User: The target is a GFA family protein from Rhizobiaceae.

Target sequence: MKKTYHGSCHCGAIRYECVLDFDEGLRRCNCSFCRRTRMLKTFTKREDFKLLSGGDHLVSYRADTSGWPVGDVDHYFCKRCGIRPFSRGYLKDFMGHFYCINAGTLDDVSEEEFSAAPVIYENGLADDFFNPPPENLRAHL

Starting nanobody, numbered sequentially along the chain: QVQLQESGGGLVQAGGSLRLSCAASGSLSRLDEVTWYRQAPGKQREWVATMPTETKMEYASSVEGRFTLSRDNAKNTVYLQMNSLKPEDTAVYYCNLESVLGEYWGQGTQVTVSS

Predicted starting complex, target first:
């Protein structure tokens, strides 16, 4: 069921809202970027995301050679606390314009909602975001 | 904040060419999600072309093959090259930037194609 949620970085300077359906699941990925950020990902469409405050605290990073989608995703970090609350990108064959939400930065998701959400594994090392990695490549999910 | 400035419009004969520019300035003004729209007198604004990422371009069927998007990252500018112009391409052309900070529009530039 779709609901509006609110999130923030750790220091509170960046605040956002988004519409999410936790029944669609939470994603973990073994790609170079995701293994370093250790995030639990969920996605929403551009029209379902709004930055509420803290635009002056955003620092962006776009990898030249990272995994899927290469060059098509901007990662946003808080310049003060370093937390990455979200990224934004475009993939025509996925949902077009999207935000990737770091679910750990959501402030008003109940523990029941988190616990009930399915966890989906992505094999970003192989640019395969639709099939789980083989067992020997799961150490960094 | 982000500011957008279109330029390059003008009067051209049918079959001619024009190159529109959309230049961005301001914090977090990277031109990753840029869209061109146009609006002719008495008509609704219509989608022309989108650069949804630095490396992808999409075009309306009415302009595909005639219009080409490109970019110059050093100038933070997106270009719309318009070739084989027709009188029905006459309109005010607007660039739109969708960013993490919100949506931004330019003031528009007039393109007039005479027969």
């Amino acid at each position: 069921m779709k609901k509006t949620y609110h999130g923030s970085c750790h220091c509170g300077a960046i605040r956002y809202e988004c519409v999410l359906d936790f029944d669609e699941g939470l994603r973990r990925c073994n790609c170079s970027f995701c293994r370093r950020t250790r995030m639990l990902k969920t996605f929403t469409k551009r029209e379902d995301f709004k930055l509420l405050s803290g635009g002056d605290h955003l620092v962006s990073y776009r990898a030249d050679t990272s995994g899927w989608p290469v060059g098509d995703v901007d990662h946003y970090f808080c310049k003060r606390c370093g937390i990455r609350p979200f990224s934004r990108g475009y993939l025509k064959d996925f949902m077009g314009h999207f935000y990737c939400i770091n679910a750990g930065t959501l402030d008003d998701v109940s523990e029941e909602e988190f616990s009930a959400a399915p966890v989906i594994y992505e094999n970003g090392l192989a640019d395969d975001f639709f099939n789980p990695p083989p067992e020997n490549l799961r150490a960094h999910l | 904040q982000v500011q957008l400035q279109e330029s390059g419009g003008g009067l051209v004969q049918a079959g001619g060419s024009l190159r529109l520019s959309c230049a961005a300035s301001g914090s977090l003004s990277r031109l990753d999600e840029v869209t061109w729209y146009r609006q002719a007198p008495g008509k609704q604004r219509e989608w022309v072309a989108t650069m949804p990422t630095e490396t992808k371009m999409e075009y309306a069927s009415s302009v595909e093959g005639r219009f080409t998007l490109s970019r110059d990252n050093a100038k933070n500018t997106v270009y719309l090259q318009m070739n084989s112009l027709k009188p029905e391409d006459t309109a005010v052309y607007y660039c739109n930037l969708e960013s993490v900070l919100g949506e931004y529009w330019g003031q528009g530039t007039q393109v007039t194609v005479s027969s």

All structures and binding outcomes here are computed rather than measured.

If the binder carries L28F, is binding predicted to suffer?

Reply: No, it is predicted to hold steady. In CDR1, L28 rests against the target's L58, while the larger phenylalanine meets the target's Y76 instead. The binder's S99 also loses its backbone hydrogen bond to the target's R88. The starting design remains the current lead.

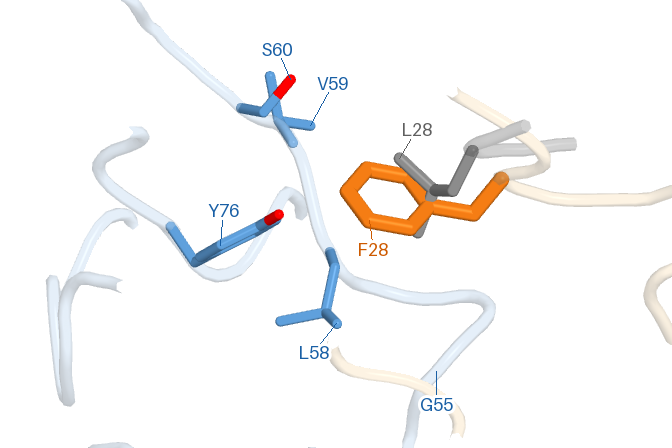
L28F beside the target's L58 and Y76, with the old side chain gray, the new one orange and target residues blue. Dashes in these pictures mark polar contacts in a single prediction; the text follows the consensus of the predictions, so the two can differ.

User: Is binding expected to improve with S99W?

Reply: No, it is expected to worsen. S99, in CDR3, hydrogen-bonds through its backbone to the target's R88. With tryptophan the binder cannot be placed reliably, so any reason is tentative, but the ring may be too bulky.

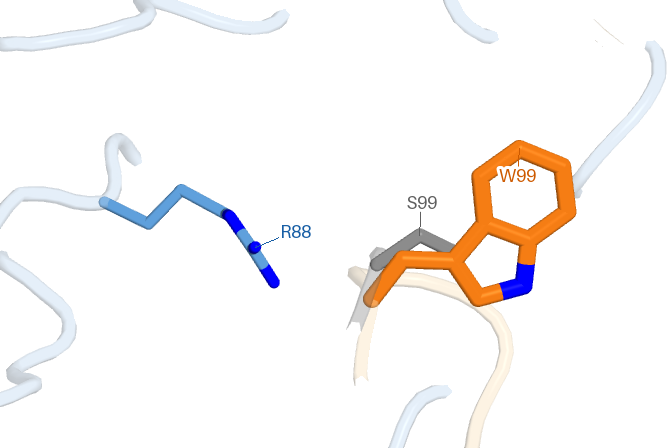
S99W near the target's R88.

User: Would the S99T mutant be predicted to bind better or worse than the current lead?

Reply: Better, by prediction, so it becomes the current lead. Threonine keeps the backbone bond to the target's R88. The only new contact brings the binder's E54 near the target's D72, a pairing of like charges, so the contacts do not explain the gain.

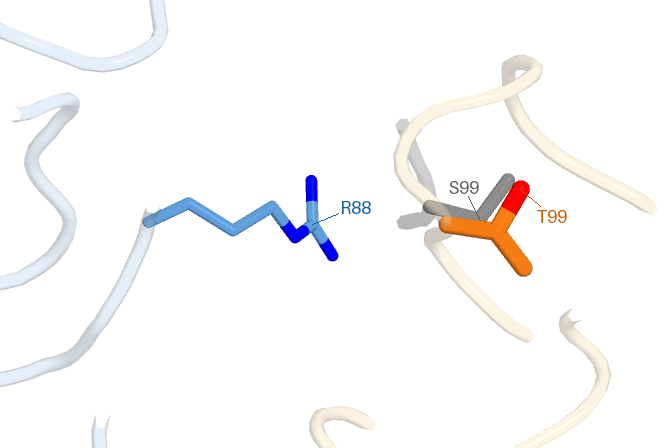
S99T with the target's R88.

User: Would L28P hurt predicted binding?

Reply: No, it holds steady, and the mutation is not kept. Proline leaves the target's L58 for Y76 and forms a backbone hydrogen bond to its S60. The binder's S29 and L31 gain contacts, but its D32 loses a salt bridge with the target's R62. These changes may offset each other.

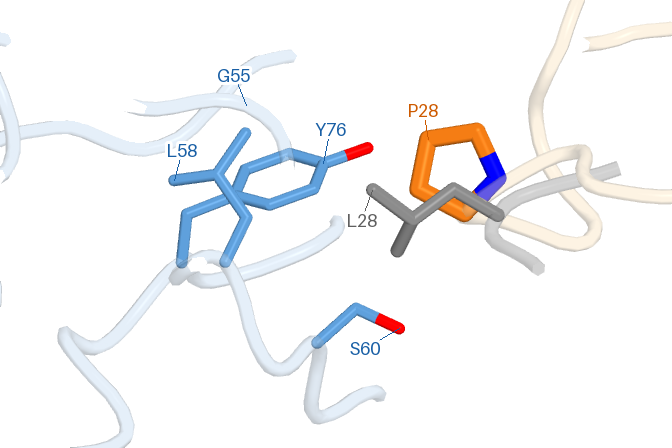
L28P among the target's L58, S60 and Y76.

User: Does E98D improve modelled binding?

Reply: No, it is about the same. In the current lead, E98 of CDR3 forms salt bridges with the target's R46 and R88, lies against R46 and makes a backbone bond to R88. The shorter aspartate preserves all of this, although the binder shifts and some CDR2 contacts disappear.

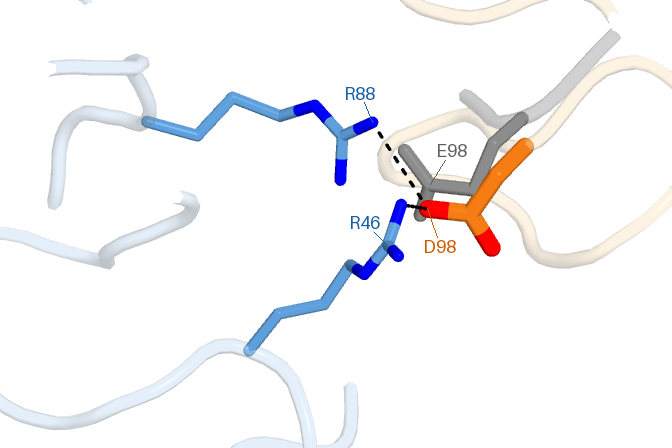
E98D with the target's R46 and R88.

User: Is the E98F mutant expected to bind better or worse than the current lead?

Reply: Neither; the prediction is about the same. Phenylalanine gives up both salt bridges but keeps the contact with the target's R46 and the backbone bond to R88. This suggests that the negative charge contributes little overall.

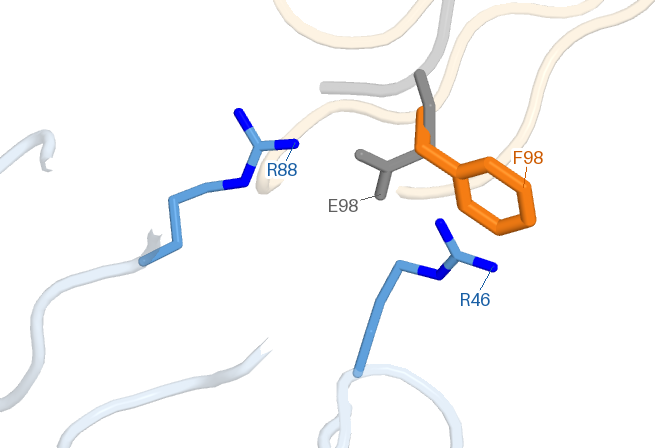
E98F with the target's R46 and R88.

User: With E98Y, would computed binding suffer?

Reply: No, it would hold steady. Tyrosine likewise loses the salt bridges while retaining the R46 contact and backbone bond. The binder's E33 now pairs with the target's R88, perhaps compensating. The current lead still carries only S99T.

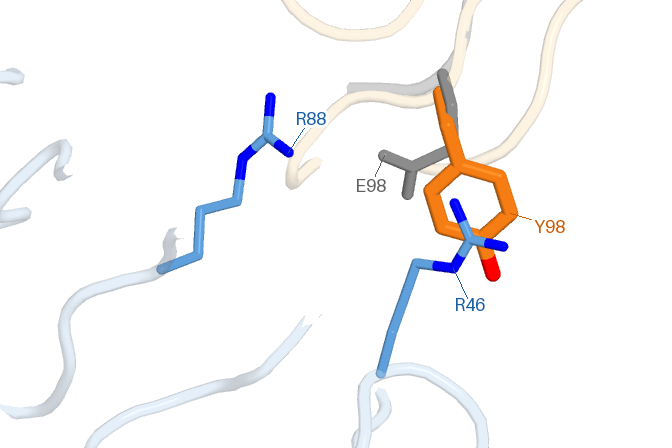
E98Y with the target's R46 and R88.

User: Is the binder predicted to bind better with T99E?

Reply: No, worse. Glutamate might seem a natural partner for the target's R88, but it hardly reaches it, and threonine's backbone bond is gone. The binder's D32 also loses its salt bridge with the target's R62. Together with tryptophan, this suggests that position 99 prefers a small side chain.

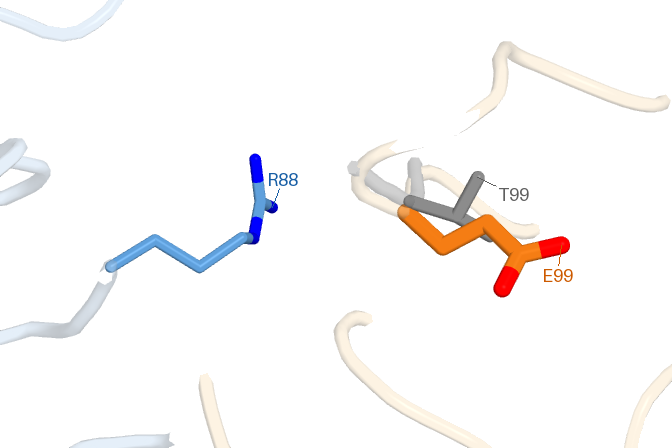
T99E near the target's R88.

User: How does P52G compare with the current lead in predicted binding?

Reply: It is worse. P52, in CDR2, sits against the target's Y90, whereas glycine only grazes its H97. The binder shifts, its E33 loses hold of H97, and its E54 loses a salt bridge with the target's R62. Proline probably supplies both a surface for the aromatic ring and rigidity for the loop.

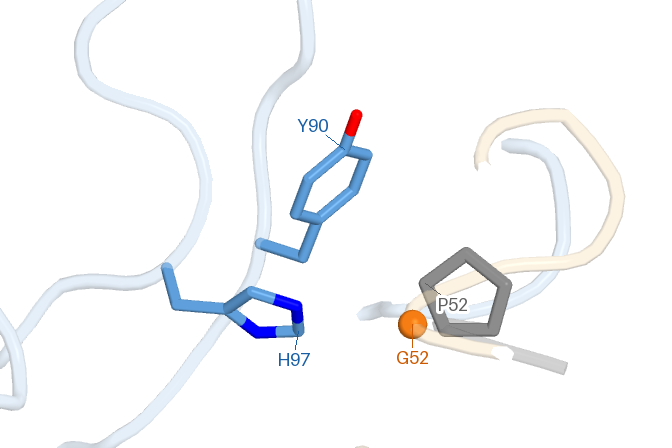
P52G near the target's Y90 and H97.

User: If R30H is made, is binding expected to suffer?

Reply: No, it is expected to improve greatly, and this mutant becomes the current lead. R30, in CDR1, presses its positive charge against the target's equally positive R62. Histidine, shorter and mostly neutral, hydrogen-bonds to the target's R62 and D74 and nestles against both, as well as D72.

The binder's S29 gains hydrogen bonds to the target's D74 and R88, though its D32 loses the salt bridge with R62. Replacing repulsion with a hydrogen-bond network probably accounts for the gain.

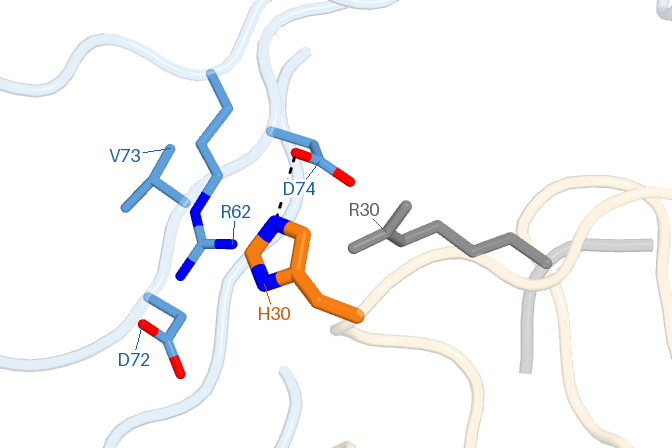
R30H among the target's R62, D72 and D74, with the old binder laid onto the new pose.

User: Does L31Y give better predicted binding?

Reply: No, worse. L31 lies against the target's D72, V73, D74, R88 and G89, with a backbone bond to R88. Tyrosine keeps these, reaches the target's Y90 and hydrogen-bonds to the D72 backbone. However, the binder's S29 loses both hydrogen bonds, and its H30 loses the one to R62. The ring seems to gain contacts at its neighbors' expense.

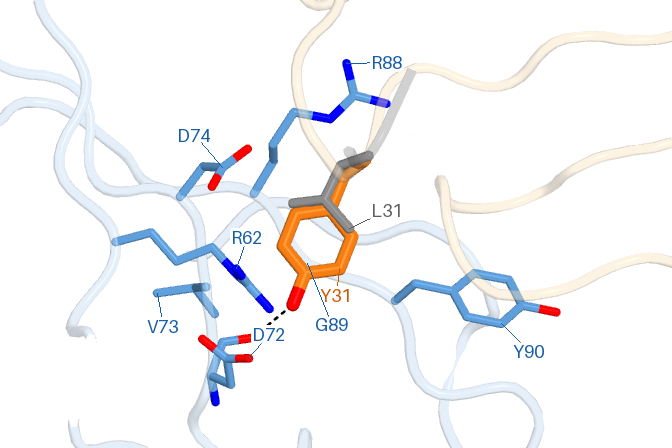
L31Y among the target's D72, V73, D74, R88, G89 and Y90.

User: Would the E98Q mutant be expected to bind better or worse than the current lead?

Reply: Better, according to the prediction, and it takes over as the current lead. With H30 present, E98 merely leans on the target's R46, without salt bridges, and glutamine does the same. Shedding an unpaired charge may help, but the contacts show no cause.

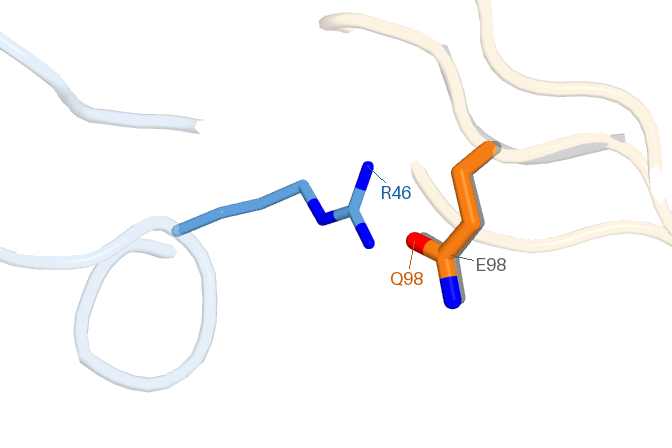
E98Q beside the target's R46.

User: Would predicted binding suffer with L101Y?

Reply: No, it would hold steady. L101, in CDR3, touches the target's G55, and tyrosine extends that contact to its L51. There appears to be room for a ring but no reward, so leucine stays.

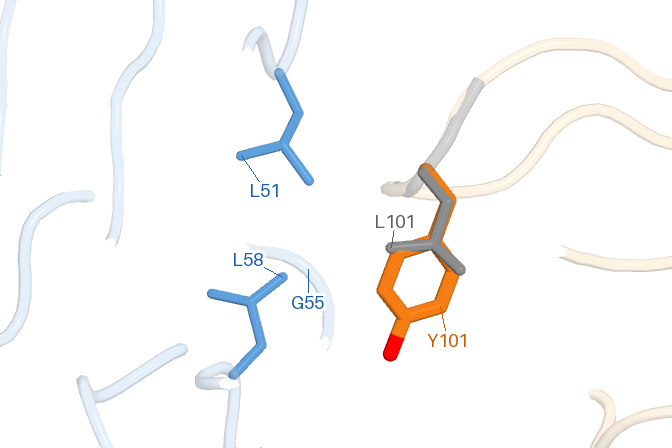
L101Y near the target's L51 and G55.

User: Is modelled binding better with T53V?

Reply: No, worse. In CDR2, threonine and valine both rest on the target's Y90. Yet with valine, the binder's H30 loses its hold on the target's D74, and its E54 loses the salt bridge to R62. The two side chains are similar in shape, so the hydroxyl may help position the loops.

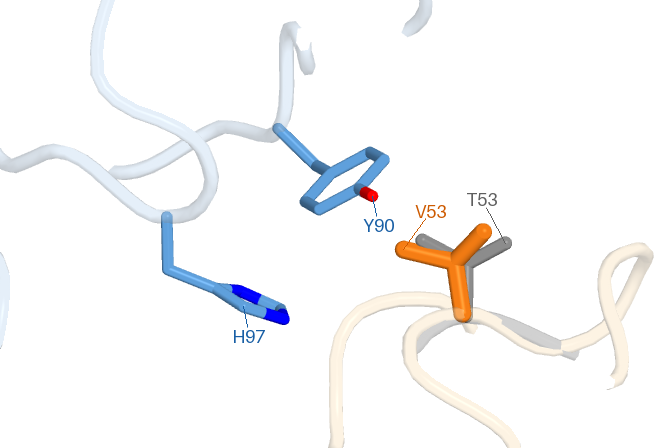
T53V near the target's Y90 and H97.

User: Is the S29T mutant predicted to bind better or worse than the current lead?

Reply: Far worse. S29 hydrogen-bonds to the target's D74 and R88, while threonine makes no lasting contact despite having a hydroxyl. The binder's H30 also parts from the target's R62 and D72. Even one added methyl group seems to upset this part of CDR1.

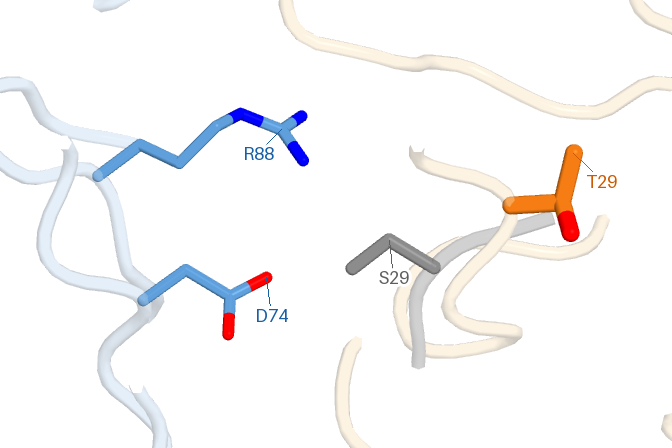
S29T near the target's D74 and R88.

User: If T99S restores the original serine, is binding expected to suffer?

Reply: No, it is expected to hold steady. In the current lead, either residue only brushes the target's R88 and Y99. Threonine's earlier advantage apparently depends on its surroundings. With no gain from reverting, T99 stays.

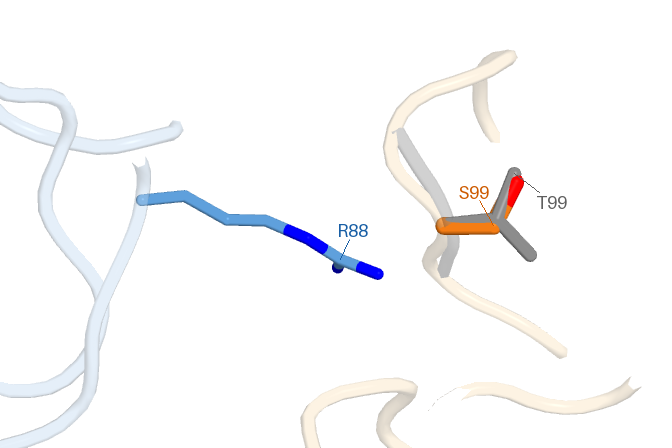
T99S near the target's R88.

User: Does S29L improve predicted binding?

Reply: No, it is far worse. Leucine cannot make serine's hydrogen bonds to the target's D74 and R88 and finds no stable contact. The binder's H30 loses touch with the target's D72 and D74, and new hydrogen bonds from its E33, E58 and Q98 do not compensate. As with threonine, a larger side chain appears to disrupt the network.

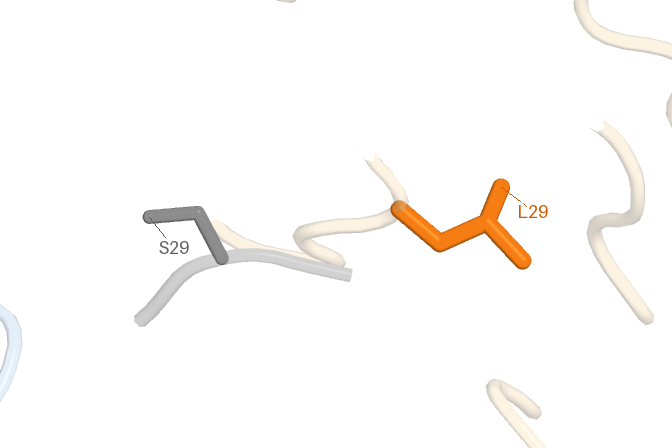
S29L, with the old binder laid onto the new pose and no target residue close enough to be drawn.

User: Which design comes out best overall?

Reply: The one carrying R30H, E98Q and S99T. It is predicted to bind far better than the starting design, with a confidently modelled interface.

Its sequence: QVQLQESGGGLVQAGGSLRLSCAASGSLSHLDEVTWYRQAPGKQREWVATMPTETKMEYASSVEGRFTLSRDNAKNTVYLQMNSLKPEDTAVYYCNLQTVLGEYWGQGTQVTVSS

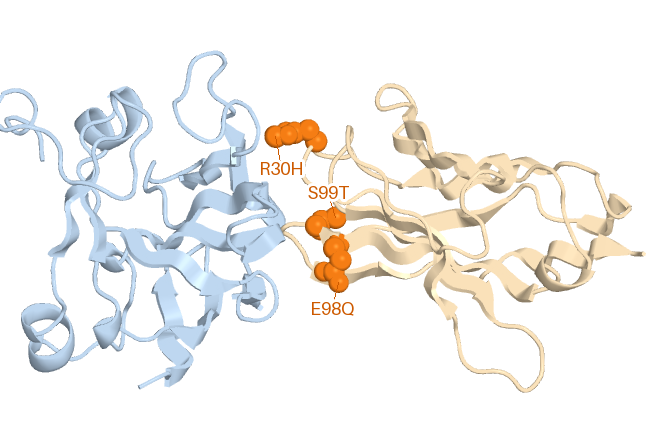
The whole final complex, with the target pale blue, the binder pale orange and side chains that differ from the start as orange spheres.

User: What does this target want from a binder?

Reply: Above all, the predictions favor a CDR1 fitted to the target's charged patch of R62, D72, D74 and R88. That means a small hydrogen-bonding serine at binder position 29, histidine at 30 and a moderately sized leucine at 31.

In CDR2, they favor rigid P52 and hydroxyl-bearing T53 against the target's Y90. In CDR3, they favor neutral glutamine at 98 beside the target's R46, and threonine or serine at 99. Positions 28 and 101 tolerate the replacements tried.

The binder's V100 covers the target's hydrophobic L58, Y76 and F86, while its D32, E33, E54, K56 and E58 form salt bridges with the target's R88, R46, R62, D72 and K92, respectively. None of these positions is varied, so their importance is untested.

The predictions argue against arginine facing the target's R62, enlarging binder residue 29, tyrosine at 31, glycine at 52, valine at 53, and tryptophan or glutamate at 99. Extra contacts appear not to pay when they cost the hydrogen bonds of S29 and H30.